The starting design is a 119-residue nanobody with no reliably modelled position on its target, a bacterial quercetin dioxygenase-like cupin family protein. All structures and outcomes here are computed predictions, unverified by experiment. Residues are numbered sequentially along each chain, not by an antibody scheme.

Target: MKRLVLAAASLLPVFAACAQQAPQAQEQQMRIQRNGSQPSQKGPADWFTGSVRIDPLTIAEDPRFGVASVTFEPGARTAWHTHPLGQTLIVTAGLGWTQCEGEAVVEIRPGDVIWCPPGHRHWHGASPGSAMTHIAIQESLNGKMVEWFEHVPDAVYLAGPAEAR

Starting design: EVQLVESGGGLVQPGGSLRLSCAASGFTDILAVMSWVRQAPGKGLEWVSYILVYNDATNYADSVKGRFTISRDNSKNTLYLQMNSLRAEDTASYYCARAHVFDRTKPVWGQGTLVTVSS

Computed backbone of the complex, before any changes:
Amino acid sequence: MKRLVLAAASLLPVFAACAQQAPQAQEQQMRIQRNGSQPSQKGPADWFTGSVRIDPLTIAEDPRFGVASVTFEPGARTAWHTHPLGQTLIVTAGLGWTQCEGEAVVEIRPGDVIWCPPGHRHWHGASPGSAMTHIAIQESLNGKMVEWFEHVPDAVYLAGPAEAR
Amino acid sequence: EVQLVESGGGLVQPGGSLRLSCAASGFTDILAVMSWVRQAPGKGLEWVSYILVYNDATNYADSVKGRFTISRDNSKNTLYLQMNSLRAEDTASYYCARAHVFDRTKPVWGQGTLVTVSS
């Protein structure tokens, strides 16, 4: 269950207690979130360079992980970040670039599934000339799914993938 | 900057009802979790309920389930807690909190509103 959010020394928020909660109410029924039924969210400038749109896809009442479809305009990308339990990306449209720190930039295309291991700094976004959409899936550890760091400067981003084969 | 202001606390007899409000200002990010948390006199913080802003999914602590209802009004950017069938053990300062769904360890807190359930 969800841990409570608290500012105390013991990782609060705490779900207390756990007692959880006759869980059988609404969560026992199938739910459908219709395409277009939720407002899109602009990606915050603290976390992204360029224009990014976030469409939440998580519809369970208390999910242990977050799911969103994220659309990057050409040249847009995340800041460097880590995920305490890793992140899965599934590219659904366009042409993307991604990099784990210490490795080369790699191109990613629709149908590709990318796993970024826990604690590894990485970024992802669109290529300079084409937009890209991916689904992002990351688990929560003690209320945290992501740690954000500095933005990716143009010089690092534009290094681009090694020549394709 | 997000600011949260609670209101609606007061003195009420056992079995009574109160409705708390939490007005949010300074932004409208829908990737948020809003929560009610309470602290009884001399006790630690106890989570009460939360709502996910983007899909209105809710959850409750066992101690309040069936008696309390969390809700919000998007047009007013306001979170509510309807408290029915109040008991002496519900006496506490009630705090509103808002955090991003991706990092719930960094909430913004309101200043709290006191609820006293007493004959």

The first step combines Y54F in CDR2 with H100N and R104L in CDR3, and according to the prediction the variant binds worse than the start. The swaps remove a hydroxyl, a ring and a positive charge, but neither binder docks convincingly, so contacts offer no explanation. The start remains the working design.

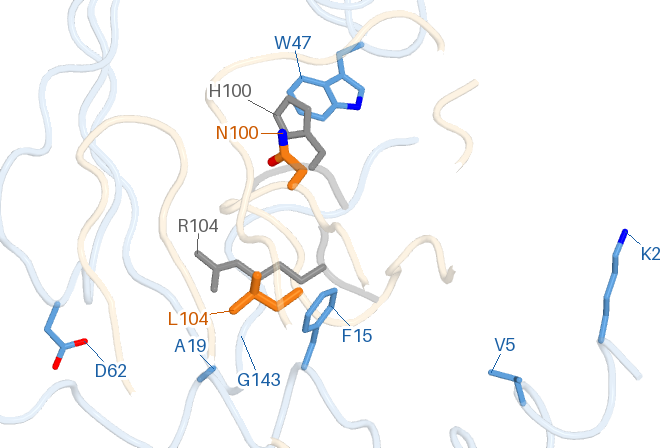
R104L and H100N near target Phe15, Trp47 and Gly143, with old side chains gray, new ones orange and target residues blue. Throughout, dashed lines are the polar contacts of just the one model drawn; the text counts only contacts that most of the models share.

The next step pairs Y54F with V101F, and the predicted outcome is an improvement. A defined pose emerges, with binder Phe54 against target Pro56 and Thr58, and binder Phe101 against target Thr58, Pro63, Gly66 and Met145. The rings plausibly suit this largely nonpolar surface, though their contributions cannot be separated. Both enter the working design.

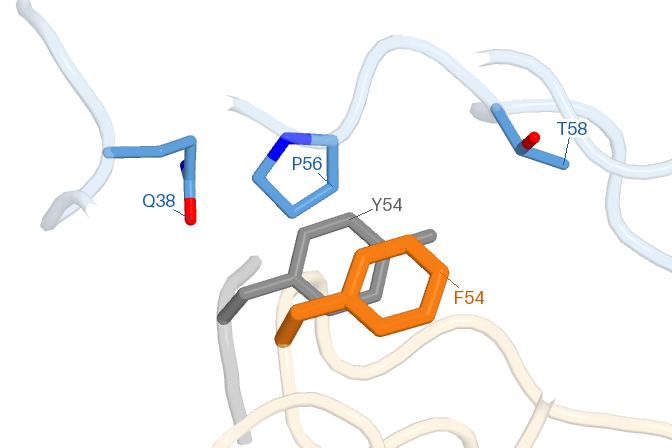
Y54F beside target Gln38, Pro56 and Thr58.

Carrying F101L and F102T in CDR3, the binder is expected to interact more weakly than the working design. Besides the contacts of Phe101, this step disturbs binder Phe102, which touches target Met145 and shares a backbone hydrogen bond with it. The pose becomes uncertain, perhaps because the smaller side chains cover too little surface. Neither swap is kept.

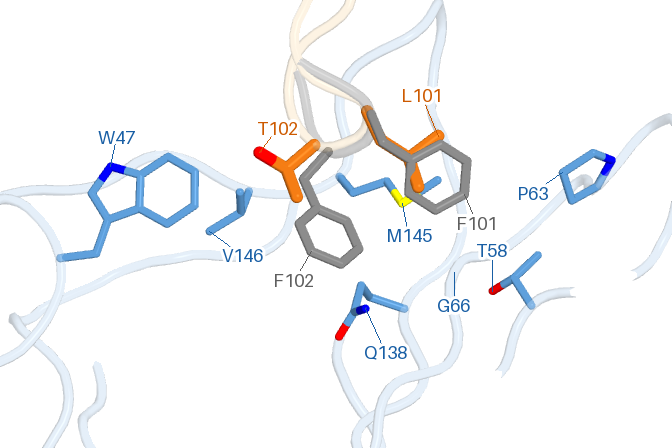
F101L and F102T near target Thr58, Pro63 and Met145.

Y50P with R104L renders the binder far less potent at binding in the model, and the pair is dropped. In CDR2, binder Tyr50 hydrogen-bonds to target Asp62 and the backbone of Glu61, while binder Arg104 makes a backbone hydrogen bond with target Gly143. Proline cannot replace the tyrosine hydroxyl and may distort its strand, which could account for the loss of a clear pose.

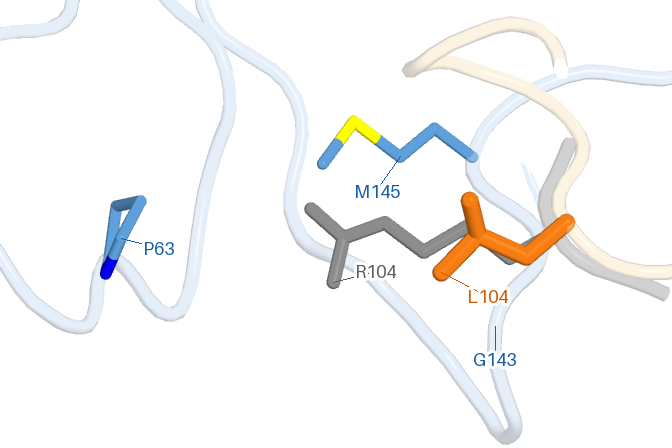
R104L near target Pro63, Gly143 and Met145.

With the CDR2 swaps Y50G, F54G and N55T, predicted binding is greatly diminished. The glycines strip away the binder's Tyr50 hydrogen bonds and Phe54 ring, and threonine replaces an asparagine that bonds to the backbone of target Thr58. Lost contacts and added flexibility may both leave the binder without a settled position. The working design stands.

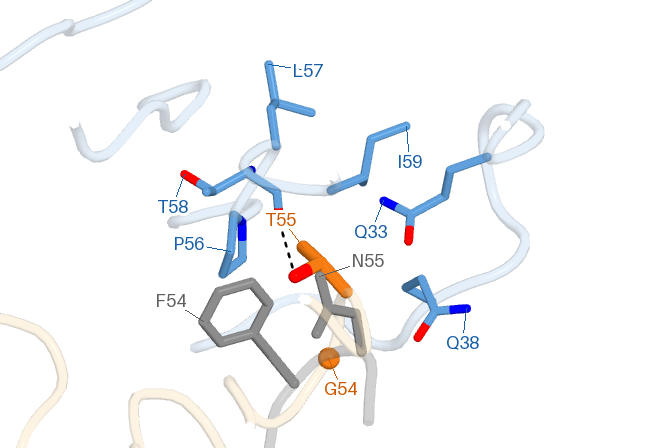
N55T and F54G near target Pro56, Thr58 and Ile59.

According to the prediction, the Y50I and N55L variant binds far worse than the working design, and it is set aside. Neither new side chain can hydrogen-bond to target Glu61, Asp62 or Thr58, and no dependable pose remains. Hydrophobic bulk seems a poor substitute for these polar contacts, although neither swap is tested alone.

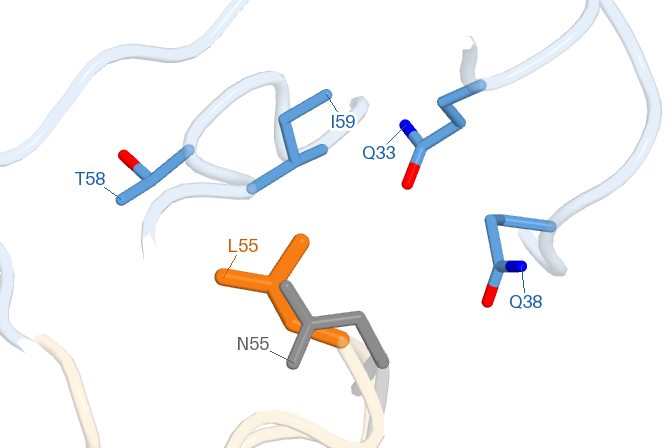
N55L near target Gln38, Thr58 and Ile59.

R104H is then made on its own, and the computed outcome is a steep decline. Binder Arg104 rests against target Gly143 and bonds to it through the backbone, which histidine could also do in principle. The contacts therefore do not explain why the pose is lost. Arginine is retained.

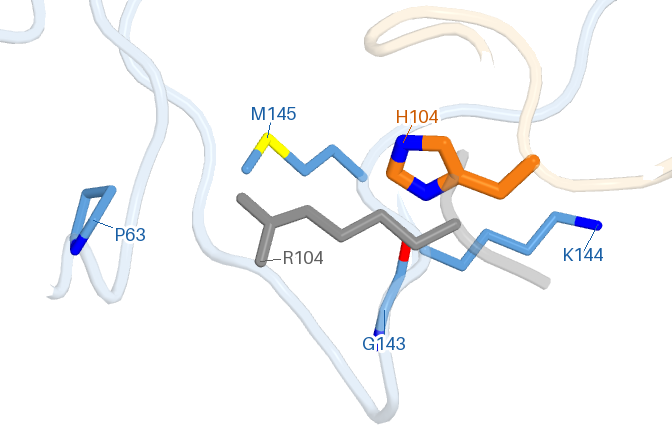
R104H near target Gly143, Lys144 and Met145.

Carrying F102W, the binder forms a stronger predicted interaction than the working design. Phenylalanine touches only target Met145, whereas tryptophan keeps that contact and the backbone hydrogen bond while reaching target Trp47, Ile54 and Trp148. In CDR1, binder Leu31 also gains a backbone hydrogen bond to target Gln41. The larger ring appears to fill a hydrophobic recess more completely, and the swap is carried forward.

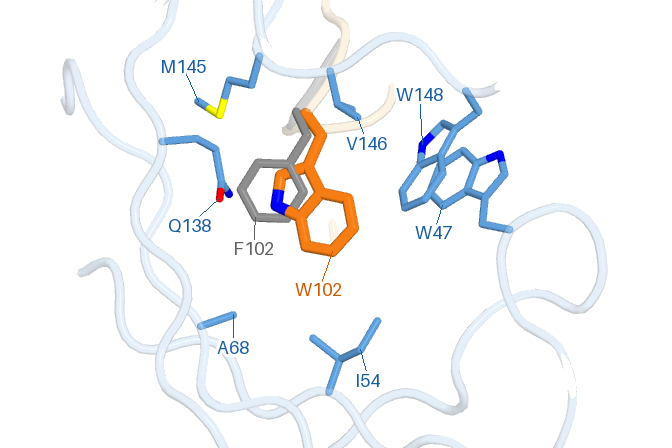
F102W among target Trp47, Ile54, Met145 and Trp148.

D103Y in CDR3 is predicted to render the binder much less potent at binding. Binder Asp103 forms a salt bridge with target Lys144 but also lies near the like-charged Glu147. Tyrosine removes both attraction and repulsion, and the model can no longer place the binder with confidence. The salt bridge probably matters more, though the ring may also fit poorly. Aspartate stays.

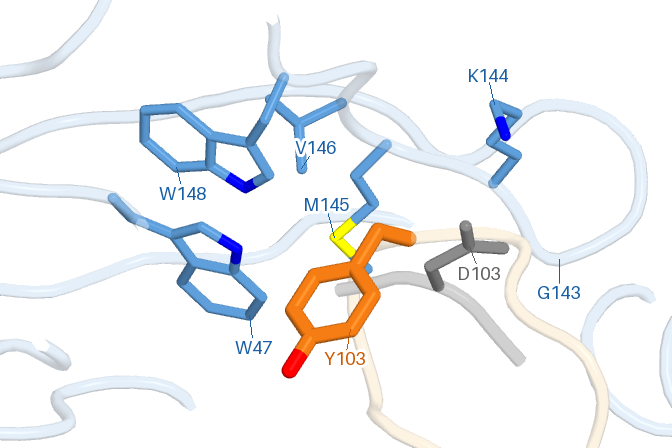
D103Y near target Lys144, Met145 and Trp148.

With W102F and R104L together, modelled binding is sharply diminished, and the pair is rejected. The pose survives, but binder Phe102 gives up target Trp47, Ile54 and Trp148. Binder Leu104 trades target Ala19 for Phe15 and keeps the Gly143 backbone bond. The binder's Leu31 hydrogen bond disappears, as does the close approach of its Asp103 to target Glu147. Given the preceding F102W result, the smaller ring is a likely contributor.

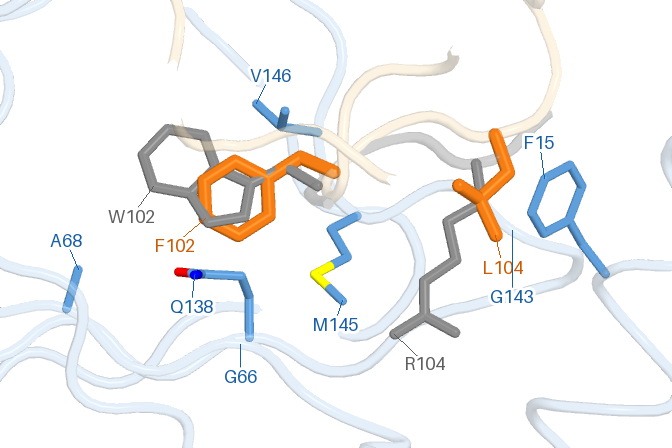
W102F and R104L near target Phe15, Gly143 and Met145.

According to the prediction, the F54G, F101V and P107T variant binds far worse than the working design. It removes the binder rings that flank target Thr58 and replaces a CDR3 proline that touches target Phe15. No clear pose is found, consistent with a need for this nonpolar packing, although the loss cannot be assigned to one swap. None is adopted.

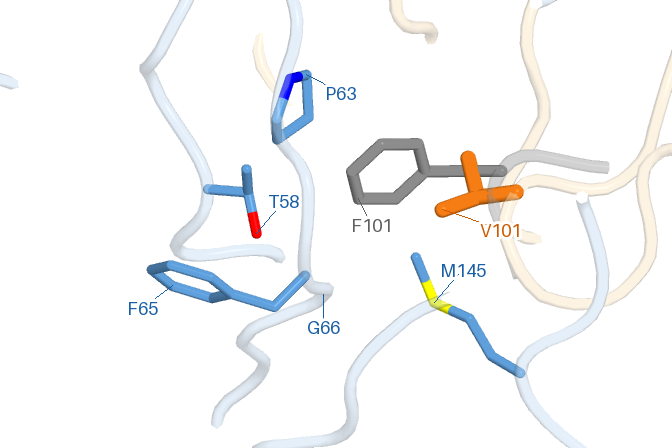
F101V near target Thr58, Pro63, Gly66 and Met145.

Another step changes CDR3 with H100Y, R104V and T105M, and the expected outcome is a large decline. In the working design, binder His100 meets target Trp47, binder Arg104 meets target Ala19 and Gly143, and binder Thr105 only grazes the surface around target Asn142. The variant docks ambiguously and is discarded. Added bulk or a branched valine may disturb the loop, but the contacts do not identify a cause.

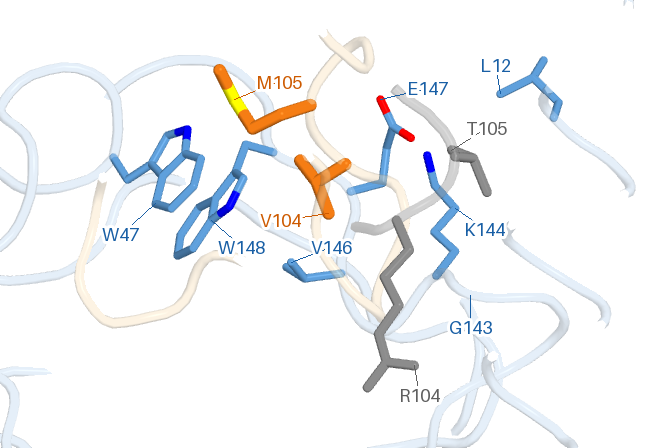
R104V and T105M near target Leu12, Gly143 and Lys144.

Carrying L52I and N55S in CDR2 along with R104L, the binder is predicted to interact more strongly than the working design. Binder Ile52 preserves the contact with target Pro63. Binder Ser55 loses the Thr58 backbone bond and merely brushes target Gln38, Thr58 and Ile59, while binder Asn59 loses a hydrogen bond to target Asp62. Binder Leu104 again exchanges target Ala19 for Phe15 and keeps its Gly143 bond. Binder Trp102 adds target Val146, and binder Asp103 no longer sits close to target Glu147.

Better nonpolar packing and less repulsion may outweigh the lost bonds. R104L also appears in several weaker variants, so it cannot be credited alone. All three swaps join the working design.

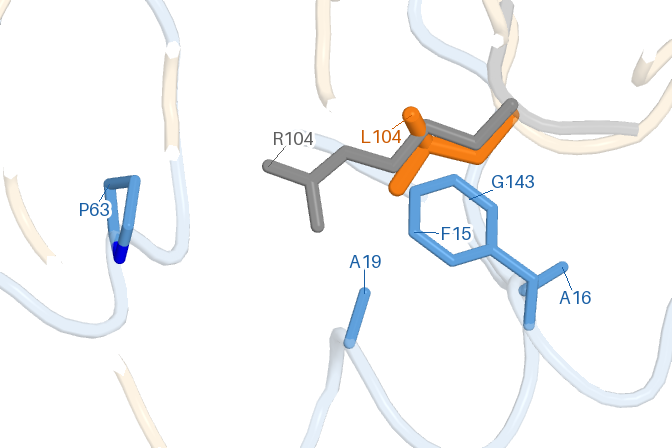
R104L near target Phe15, Ala19 and Gly143.

W102F by itself renders the binder less potent at binding in the model. Binder Phe102 retains the Met145 backbone bond and picks up target Gly66, but loses target Trp47, Ile54, Val146 and Trp148. This isolated reversal supports the inference that the reach of the larger ring matters, and tryptophan stays.

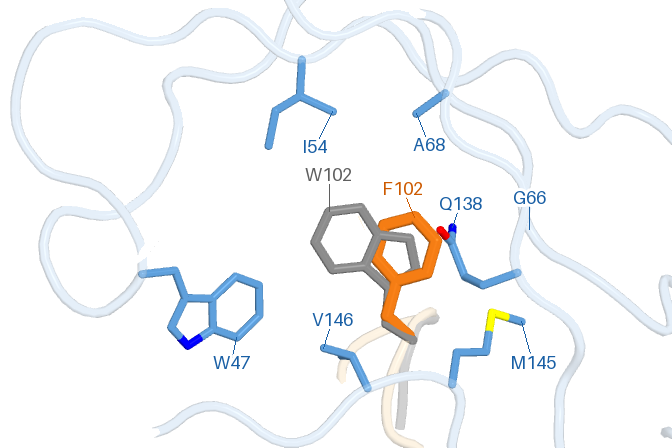
W102F among target Trp47, Ile54, Gly66 and Met145.

With V33A in CDR1, I52L and L104S, predicted binding is strongly diminished, and the variant is not kept. Binder Val33 and Leu104 both lean on target Phe15, and binder Ile52 touches target Pro63. Leucine at position 52 makes that same contact in earlier designs, so the smaller side chains beside Phe15 are the likelier reason the pose becomes unreliable.

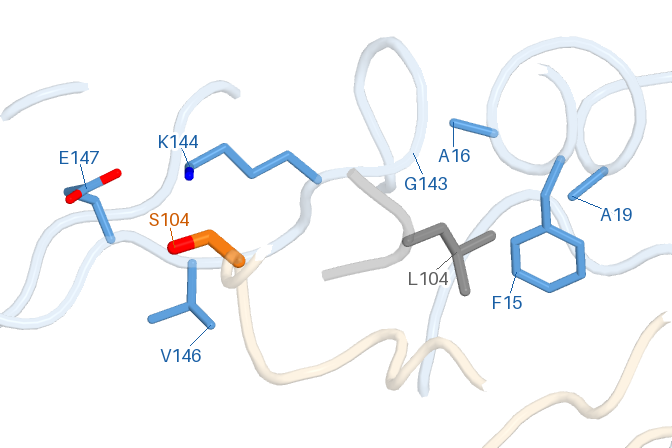
L104S near target Phe15, Ala19 and Gly143.

The best design overall carries L52I, Y54F, N55S, V101F, F102W and R104L. It is predicted to bind far better than the start, with moderate confidence in the modelled interface.

Final design: EVQLVESGGGLVQPGGSLRLSCAASGFTDILAVMSWVRQAPGKGLEWVSYIIVFSDATNYADSVKGRFTISRDNSKNTLYLQMNSLRAEDTASYYCARAHFWDLTKPVWGQGTLVTVSS

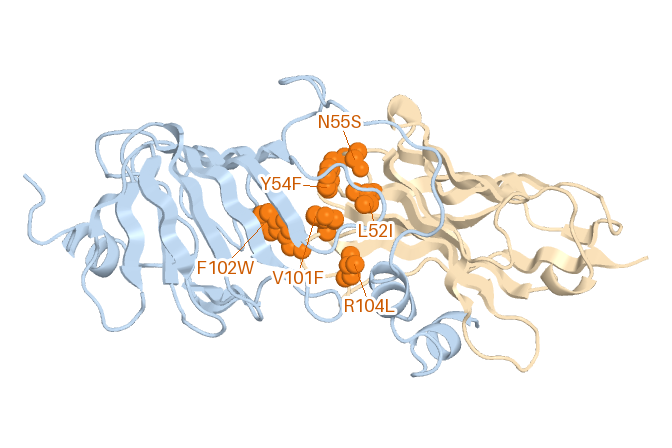
The final complex, with the target pale blue, the binder pale orange and side chains that differ from the start as orange spheres.

The predictions favor a broad nonpolar interface supported by polar anchors. The clearest preferences are in the binder's CDR3: tryptophan at 102, reaching target Trp47, Ile54 and Trp148, and aspartate at 103, paired with target Lys144. Binder positions 102 and 104 also hold backbone hydrogen bonds to target Met145 and Gly143.

Evidence from combined swaps favors phenylalanines at binder positions 54 and 101 around target Pro56, Thr58 and Pro63, and a hydrogen-bonding tyrosine at 50 facing target Glu61 and Asp62. It also supports aliphatic side chains at binder 33 and 104 against target Phe15, and at 52 against target Pro63, while the hydrogen bond from binder position 55 appears dispensable. The model disfavors shrinking the binder's aromatic residues, replacing Tyr50 with a nonpolar residue, exchanging Asp103 for tyrosine and placing histidine at 104.